# Fitting a minibinder to a DUF2528 family protein

The starting design is a 77-residue, three-helix minibinder that rests its opening loop, the start of helix 1 and one face of helix 3 against the target, a DUF2528 family protein from Gammaproteobacteria. All structures and outcomes here are computed predictions, and real binding may differ.

Target: MEVTFKLDQWDIQSELVFVVDETVFTEERAQVVNEFWCDSDGRFEDAGSHVMAALTLYAVECFRQVAFNNFKTAAWVMAKFDWSKEGQGVEGFFSFEEAGLKLKEIEPWHIEFEHVERVEP

Starting design: SNPPTIPGEPGFVTDMAQQLAEANRDRVLELDSDEEIDAMAEEFLEEIKGYLKPAVLYLAFKAIKSRIRRFIAENNQ

Structure prediction before any mutation:
């Protein structure tokens, strides 16, 4: 299953695609991720399932990892979640492999000169 | 120092693990194997599990181990 998430706020636009192995990333496993953070009931209601709520949380973190940096790849981002690598791992998330997730692609985003405007007094 | 992170907020487990490592500095810096690190991480998890849902303890354990390893690396440099 492929799932696309979009970051589209305040003229910032980016997109990512997950490949989800539904036999590994079950509702029960996703529930662990969603319930690690407070307000999980609200996320469950908004997303419709723990799988979709947890995937949204993964997407938020992936977009944060590529923020302000054009040169980060999907492989680099996934490695940030890898608990088996020294200095890696993101609190509250399984590694991508352990979760049955793959980041197929992610668009980097950053702030450019033309994105900043003076506010007139 | 920074204000304490509250349970369920980003960084709570890592912050608690850092505080526990500081409180047990001599013991932590003597750890010499993955098995010893696992045992210390289980001890730290036991200290904080009252703030956590049982379902999330596996991920909390991962975060505690990671913080202990980093603490050792930072203080042996």

On binder helix 3, L59 nestles among the target's V32, F36, G92, F93 and F94, while the binder's K62 and S66 lean on target W83. The opening loop runs past target W37 and C38, and the binder's G11, V13 and T14 hydrogen-bond to target E91.

Each design makes replacements in the incumbent, the best binder so far.

## 1. What do G11Y, F12Y and K62L do?

Where the loop enters helix 1, G11 bonds to target E91 through its backbone and F12 grazes the same glutamate. K62 rests on target W83. The result is a predicted loss.

The binder shifts: Y11 has no lasting contact, Y12 meets target W37, and G8 and P10 lose their hold. L62 keeps its partner, so the disturbed loop is the likelier cause.

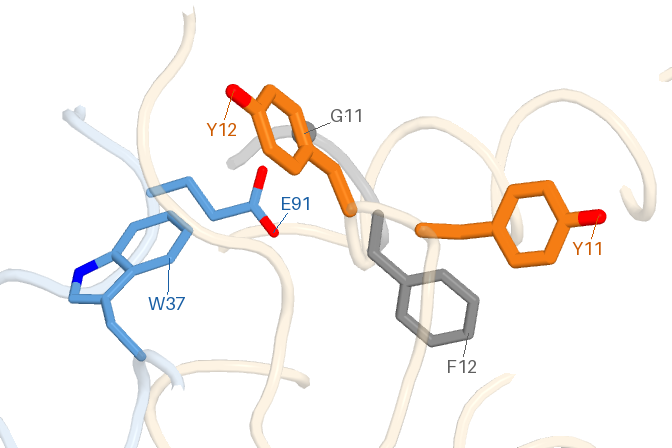
G11Y and F12Y near target W37 and E91, with old side chains gray, new ones orange and target residues blue. Only one of the repeated predictions is pictured each time, with dashes for its possible hydrogen bonds; the discussion ignores those that don't recur across predictions.

## 2. How do E9R, G11K and A55P fare?

Loop residue E9 skims target W37, C38 and E91, G11 bonds to that E91, and A55 in helix 3 brushes target V32. This design ranks far worse.

The model cannot place it reliably. Proline may distort the helix, or the loop may need glycine's flexibility.

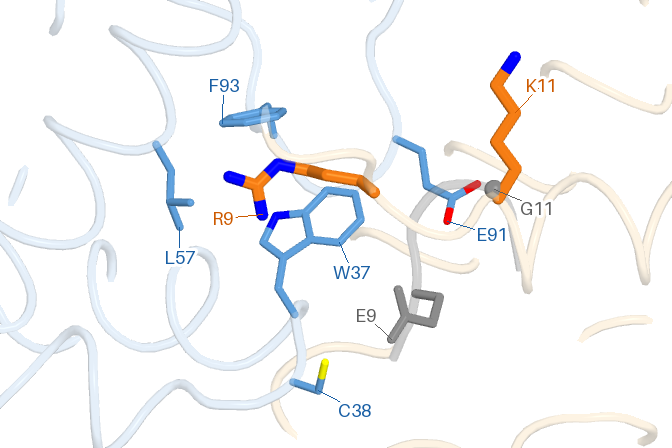
E9R and G11K laid onto the earlier pose, with target W37, C38, L57, E91 and F93.

## 3. What follows from G8L, P10N and R70F?

In the loop, G8 forms a backbone-to-backbone hydrogen bond with target C38 and P10 lies against target W37. R70 in helix 3 just reaches target G87. The variant is less likely to bind, by the model.

L8 and F70 find no stable partner, N10 only grazes the tryptophan, and G11 releases target E91. Glycine and proline plausibly give this loop its shape.

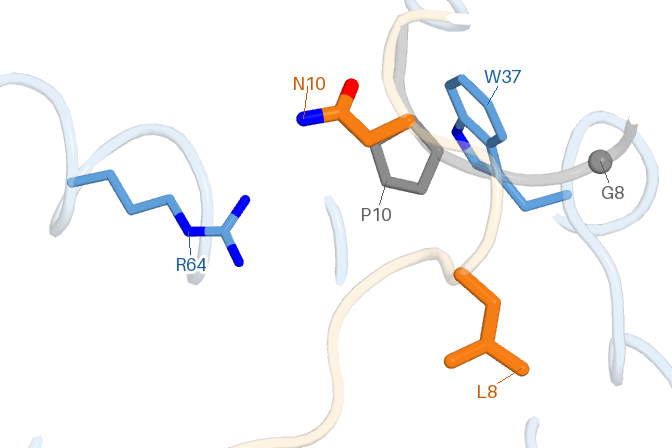
G8L and P10N with target W37 and R64, the old binder laid onto the new pose.

## 4. What does R69Q change?

R69, late in helix 3, has no lasting contact with the target. Replacing it brings a predicted gain, and this design becomes the incumbent.

Q69 lies against target E86 and hydrogen-bonds to the backbone of target G87. Binder S66 adds a bond to the backbone of target Q88, and binder V13 meets target F36. The shorter, neutral amide seems to fit the target's loop better than arginine.

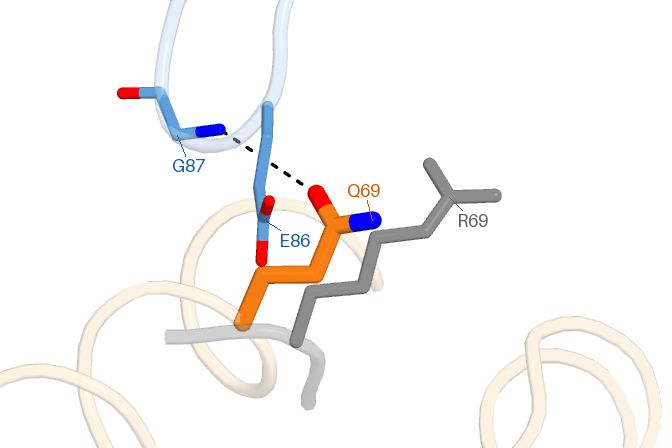
R69Q beside target E86 and G87.

## 5. Does A73K matter?

A73, farther along helix 3, makes no consistent target contact. Lysine is predicted to be harmless but no improvement, so the incumbent stays.

K73 finds no partner either, and binder V13 leaves target F36 at no evident cost.

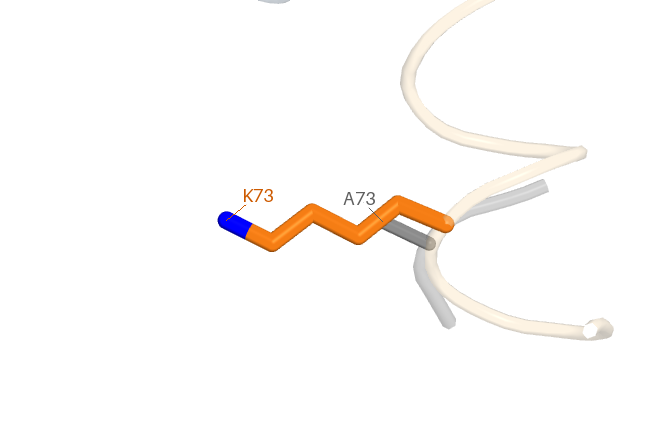
A73K, with no target residue close enough to draw.

## 6. What comes of T14S, K62F and S66T?

T14 in helix 1 bonds to target E91 through backbone and side chain. Binder K62 and S66 touch target W83, and the serine also bonds to target Q88. The combination ranks worse.

Those contacts survive, and binder T66 and Q69 add packing against target G87, but binder V13 stops resting on target F36 and E91. Extra bulk by the tryptophan may nudge helix 1, though no replacement is isolated.

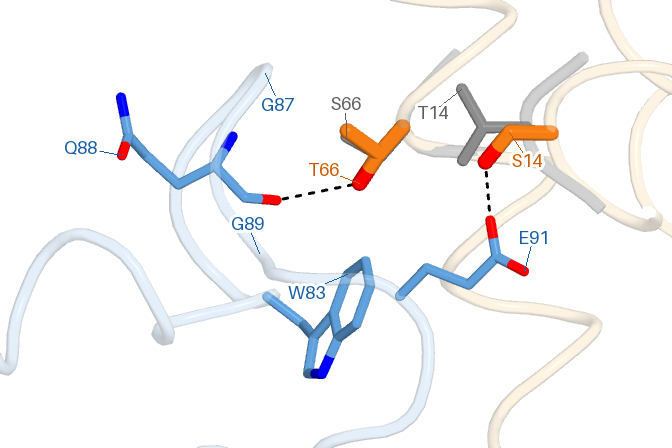
S66T and T14S with target W83, G87, Q88, G89 and E91.

## 7. Where do P3N, R25K and V56A lead?

P3 in the loop and R25 in helix 1 have no regular partners, while V56 in helix 3 touches target F36. The ranking hardly moves, and the incumbent stands.

A56 still reaches that phenylalanine, although binder V13 leaves it. A smaller nonpolar side chain apparently suffices at 56.

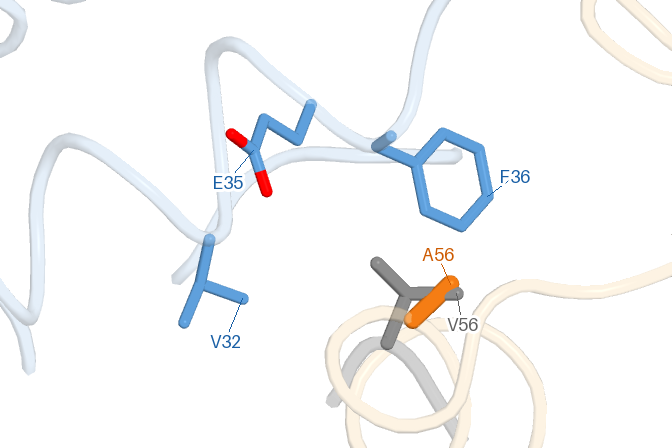
V56A with target V32, E35 and F36.

## 8. What happens with T14Y?

Binder T14 holds target E91 with its backbone and hydroxyl. Tyrosine is predicted to be harmful.

Y14 keeps the backbone bond, lies against the glutamate and bonds to the backbones of target G89 and E91. Threonine's short hydroxyl may be better placed for the glutamate's charged tip, which these new contacts do not make up for.

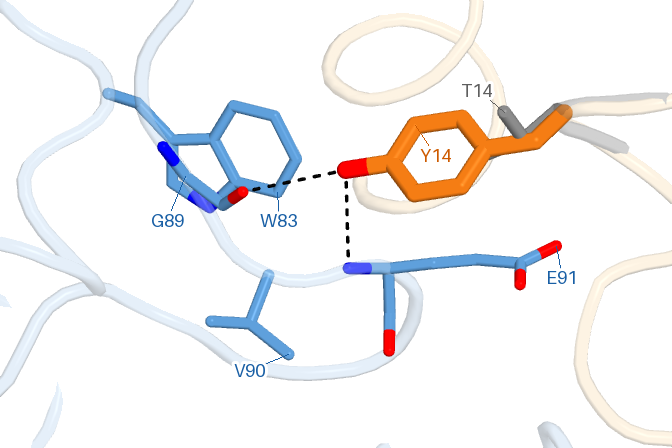
T14Y among target W83, G89, V90 and E91.

## 9. How does S66Y play out?

S66 in helix 3 sits against target W83 and bonds to the backbone of target Q88. This replacement alone causes a large predicted loss.

No dependable binding arrangement emerges. Tyrosine keeps a hydroxyl, but its ring probably cannot fit where the helix runs so close to the target.

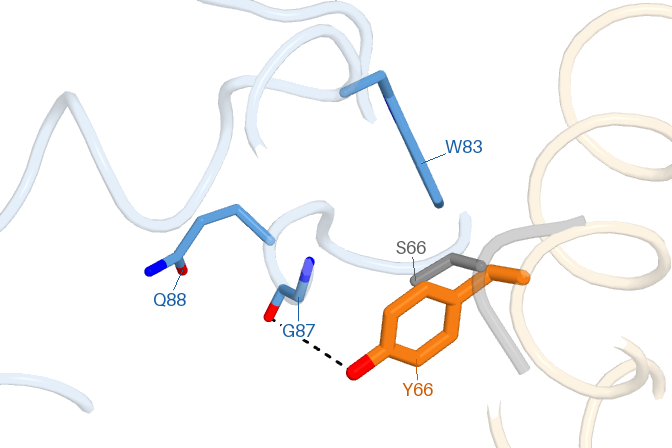
S66Y with target W83, G87 and Q88.

## 10. What about E9I, T14Y and V56M?

Binder E9 lightly contacts target W37, C38 and E91, binder T14 bonds to that E91, and binder V56 meets target F36. By the model, this design is much less likely to bind.

Its placement is uncertain. T14Y alone costs less, suggesting that the loop isoleucine or the longer methionine adds to the damage.

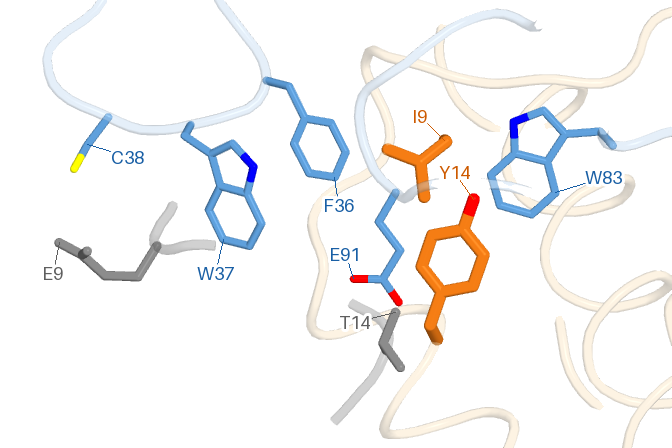
T14Y and E9I with target F36, W37, C38, W83 and E91.

## 11. What is the effect of T14S, D38E and K62R?

Binder T14 bonds to target E91, D38 in helix 2 has no target partner, and K62 leans on target W83. These conservative replacements rank far worse.

S14 keeps its bonds, and R62 stays on the tryptophan while adding a salt bridge to target E98. However, binder L59 loses target F93. Poorer hydrophobic seating may outweigh the new charge pair, though the contacts hardly explain so large a drop.

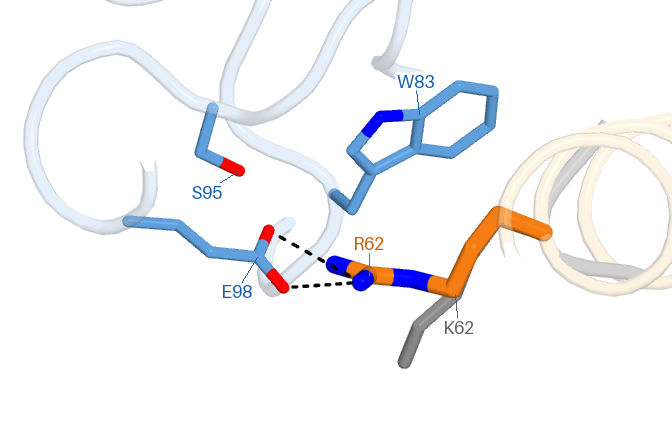
K62R with target W83, S95 and E98.

## 12. How do G11N, K53L and R70N compare?

Binder G11 bonds to target E91, and K53, in the loop before helix 3, skims target E35 and S40. In the incumbent, R70 bonds to the backbone of target G87. The set is predicted to be harmful.

All three new residues make only glancing contact. Binder F12 picks up a backbone bond to target E91, but binder P10 leaves target W37. The lost bonds and loop packing could each contribute.

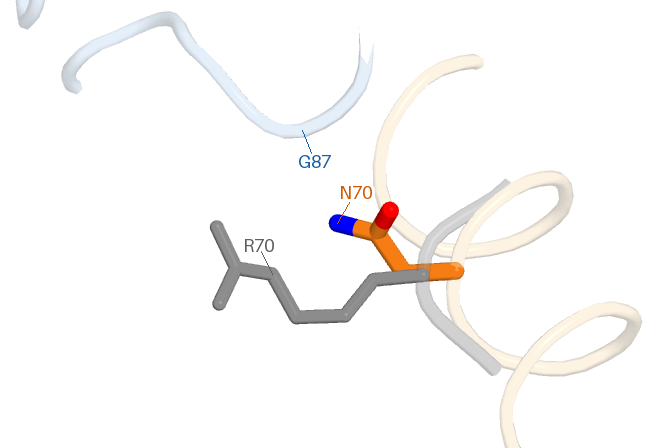
R70N beside target G87.

## 13. What do G11A, L59F and Q69E bring?

Binder G11 bonds to target E91, L59 fills the hydrophobic patch around target F36 and F93, and Q69 engages target E86 and G87. The predicted loss is large.

The model settles on no convincing complex. Phenylalanine may crowd the patch, E69 may repel target E86, and alanine may strain the loop.

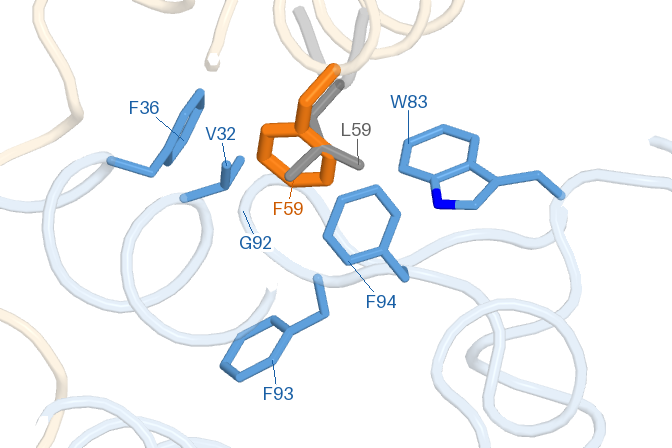
L59F amid target V32, F36, W83, G92, F93 and F94.

## 14. Where do P10K, K53E and L59M land?

Binder P10 rests on target W37, K53 brushes target E35 and S40, and L59 occupies the hydrophobic patch. They rank far worse than the incumbent.

Without a trustworthy pose, the reasons are tentative. E53 would put a negative charge near target E35, the loop loses proline's rigidity, and methionine lacks leucine's branched shape.

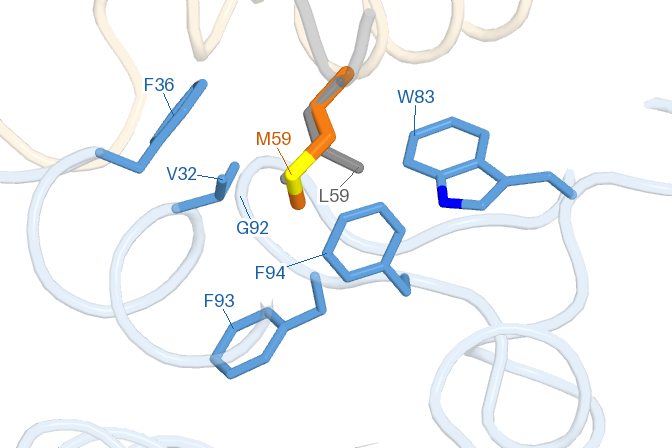
L59M amid target V32, F36, W83, G92, F93 and F94.

## 15. What results from G50S, A55L and K62L?

G50 in helix 2 has no lasting target contact. On helix 3, A55 grazes target V32 and K62 lies on target W83. This design is more likely to bind, by the model, and takes over as incumbent.

L55 reaches target Q31, V32 and E35, and binder K53 gains a bond to the backbone of that E35. L62 stays on the tryptophan and S50 remains unengaged. Fuller packing at 55 is an appealing explanation, but it is not tested alone.

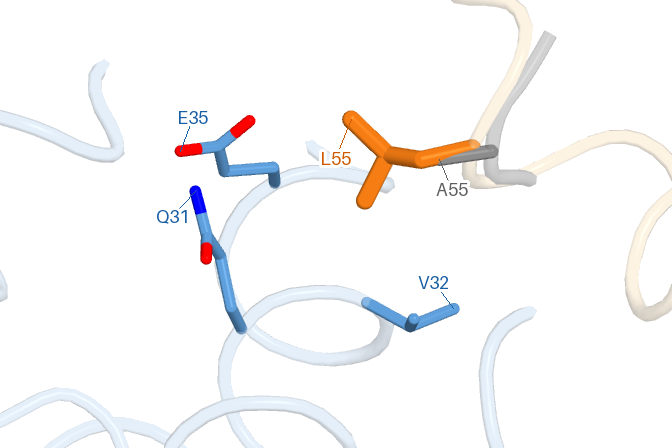
A55L against target Q31, V32 and E35.

## 16. How does the binder take K53N, L59F and A73V?

Binder K53 now forms a hydrogen bond and a salt bridge with target E35. L59 sits in the hydrophobic patch, and A73 just reaches target E86. The replacements are predicted to be very harmful.

No reliable placement is found. Asparagine cannot keep the salt bridge, and every design replacing L59 has lost its pose, hinting that the patch is selective for leucine.

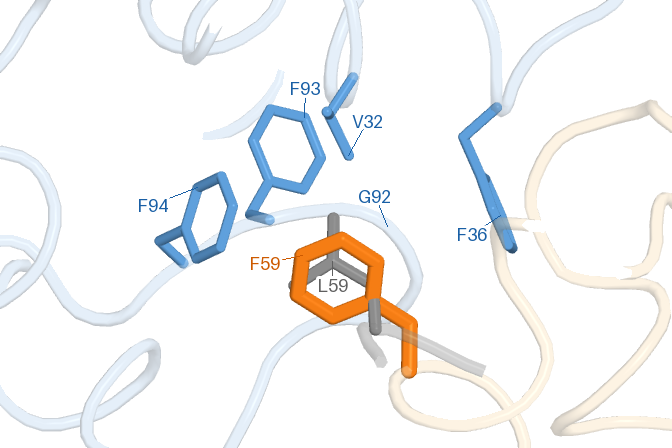
L59F with target V32, F36, G92, F93 and F94.

## 17. Do Q18E, E30K and E36A make a difference?

Q18 and E30 in binder helix 1 and E36 in helix 2 all lack steady target partners. The design ranks better and is the new incumbent.

The new residues make no lasting contact either, yet binder Q69 regains contacts with target E86 and G87 that had lapsed. The effect may be indirect, through surface charge or helix stability.

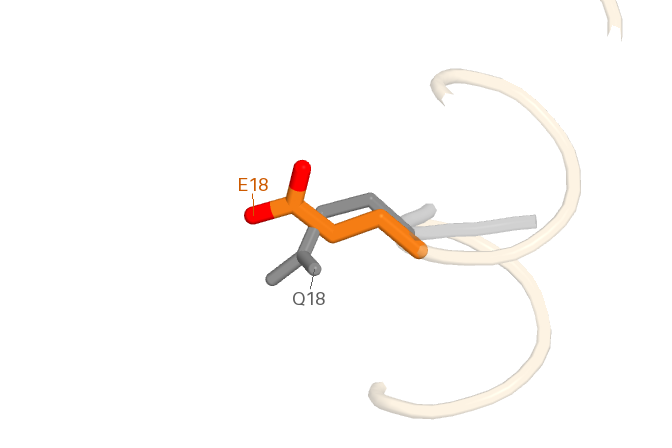
Q18E, with no target residue near enough to show.

## 18. What happens with S1G, P3D and D15Y?

S1 and P3 in the opening loop and D15 in helix 1 do not consistently touch the target. Together the replacements are predicted to be helpful, and they carry forward.

None gains a stable partner. Binder S66 adds packing against target G87, while binder V13 loses its backbone bond to target E91. These contacts do not explain the gain.

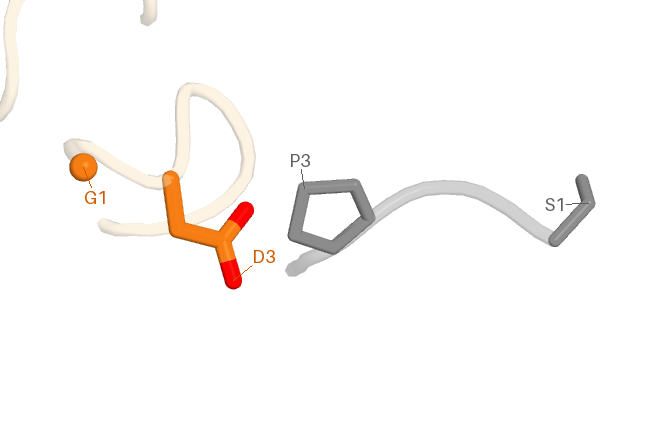
S1G and P3D, the old binder laid onto the new pose, with no target residue close enough to draw.

## 19. What does F12K do?

F12, at the start of helix 1, only brushes target E91. With lysine there, the design ranks far worse and is not kept.

Binder K12 and V13 gain backbone bonds to that glutamate. But binder G8 loses target C38, P10 leaves target W37, and S66 loses a bond to target G87. The phenylalanine may brace the binder's own loop, a role that target contacts would not reveal.

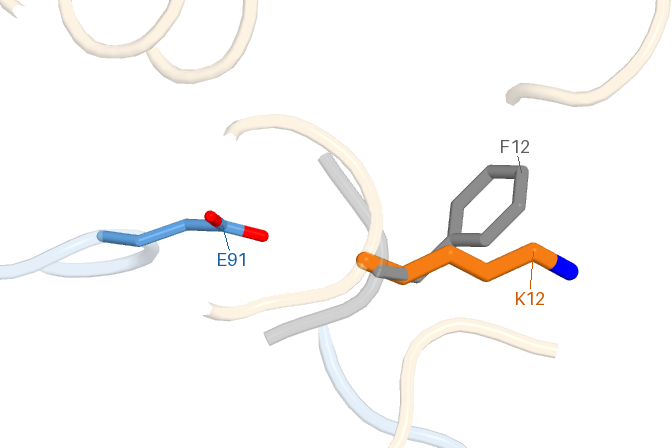
F12K beside target E91.

## What does this target want from a binder?

Design 18 is the overall best, ranking far better than the start, with a confidently predicted interface. It carries S1G, P3D, D15Y, Q18E, E30K, E36A, G50S, A55L, K62L and R69Q.

Final design: GNDPTIPGEPGFVTYMAEQLAEANRDRVLKLDSDEAIDAMAEEFLEEIKSYLKPLVLYLAFLAIKSRIQRFIAENNQ

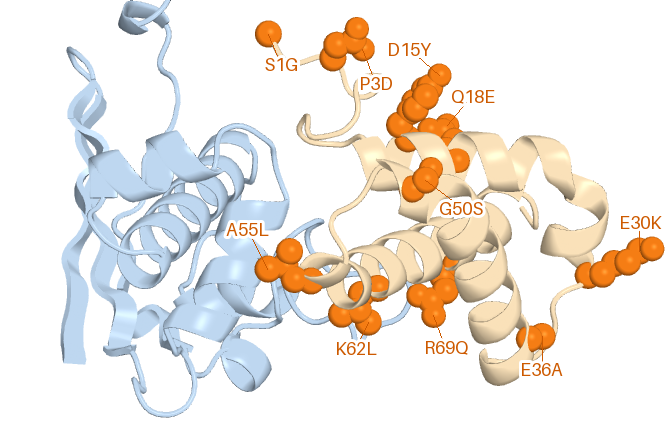
The final complex, target pale blue and binder pale orange, with side chains that differ from the start as orange spheres.

The predictions favor a nonpolar face on helix 3: leucine at 59 in the patch around target F36 and F93, at 55 against target Q31, V32 and E35, and at 62 on target W83. Valine or alanine serves at 56. Alongside, binder Y58 meets target F94 and E98, and binder K53 pairs with target E35.

Farther along, they favor hydrogen-bond donors for the backbone of target G87 and Q88: a small serine at 66, glutamine at 69 and arginine at 70. Near the N-terminus, they favor keeping binder G8 and P10 against target C38 and W37, binder G11 and T14 around target E91, and phenylalanine at 12.

The clearest things to avoid, each tested alone, are tyrosine at 14 or 66 and lysine at 12. Replacing binder G8, P10, G11 or L59 also always accompanies a predicted loss, though only in combinations. A new salt bridge or hydrogen bond appears to be a poor trade when it loosens the loop or the hydrophobic patch.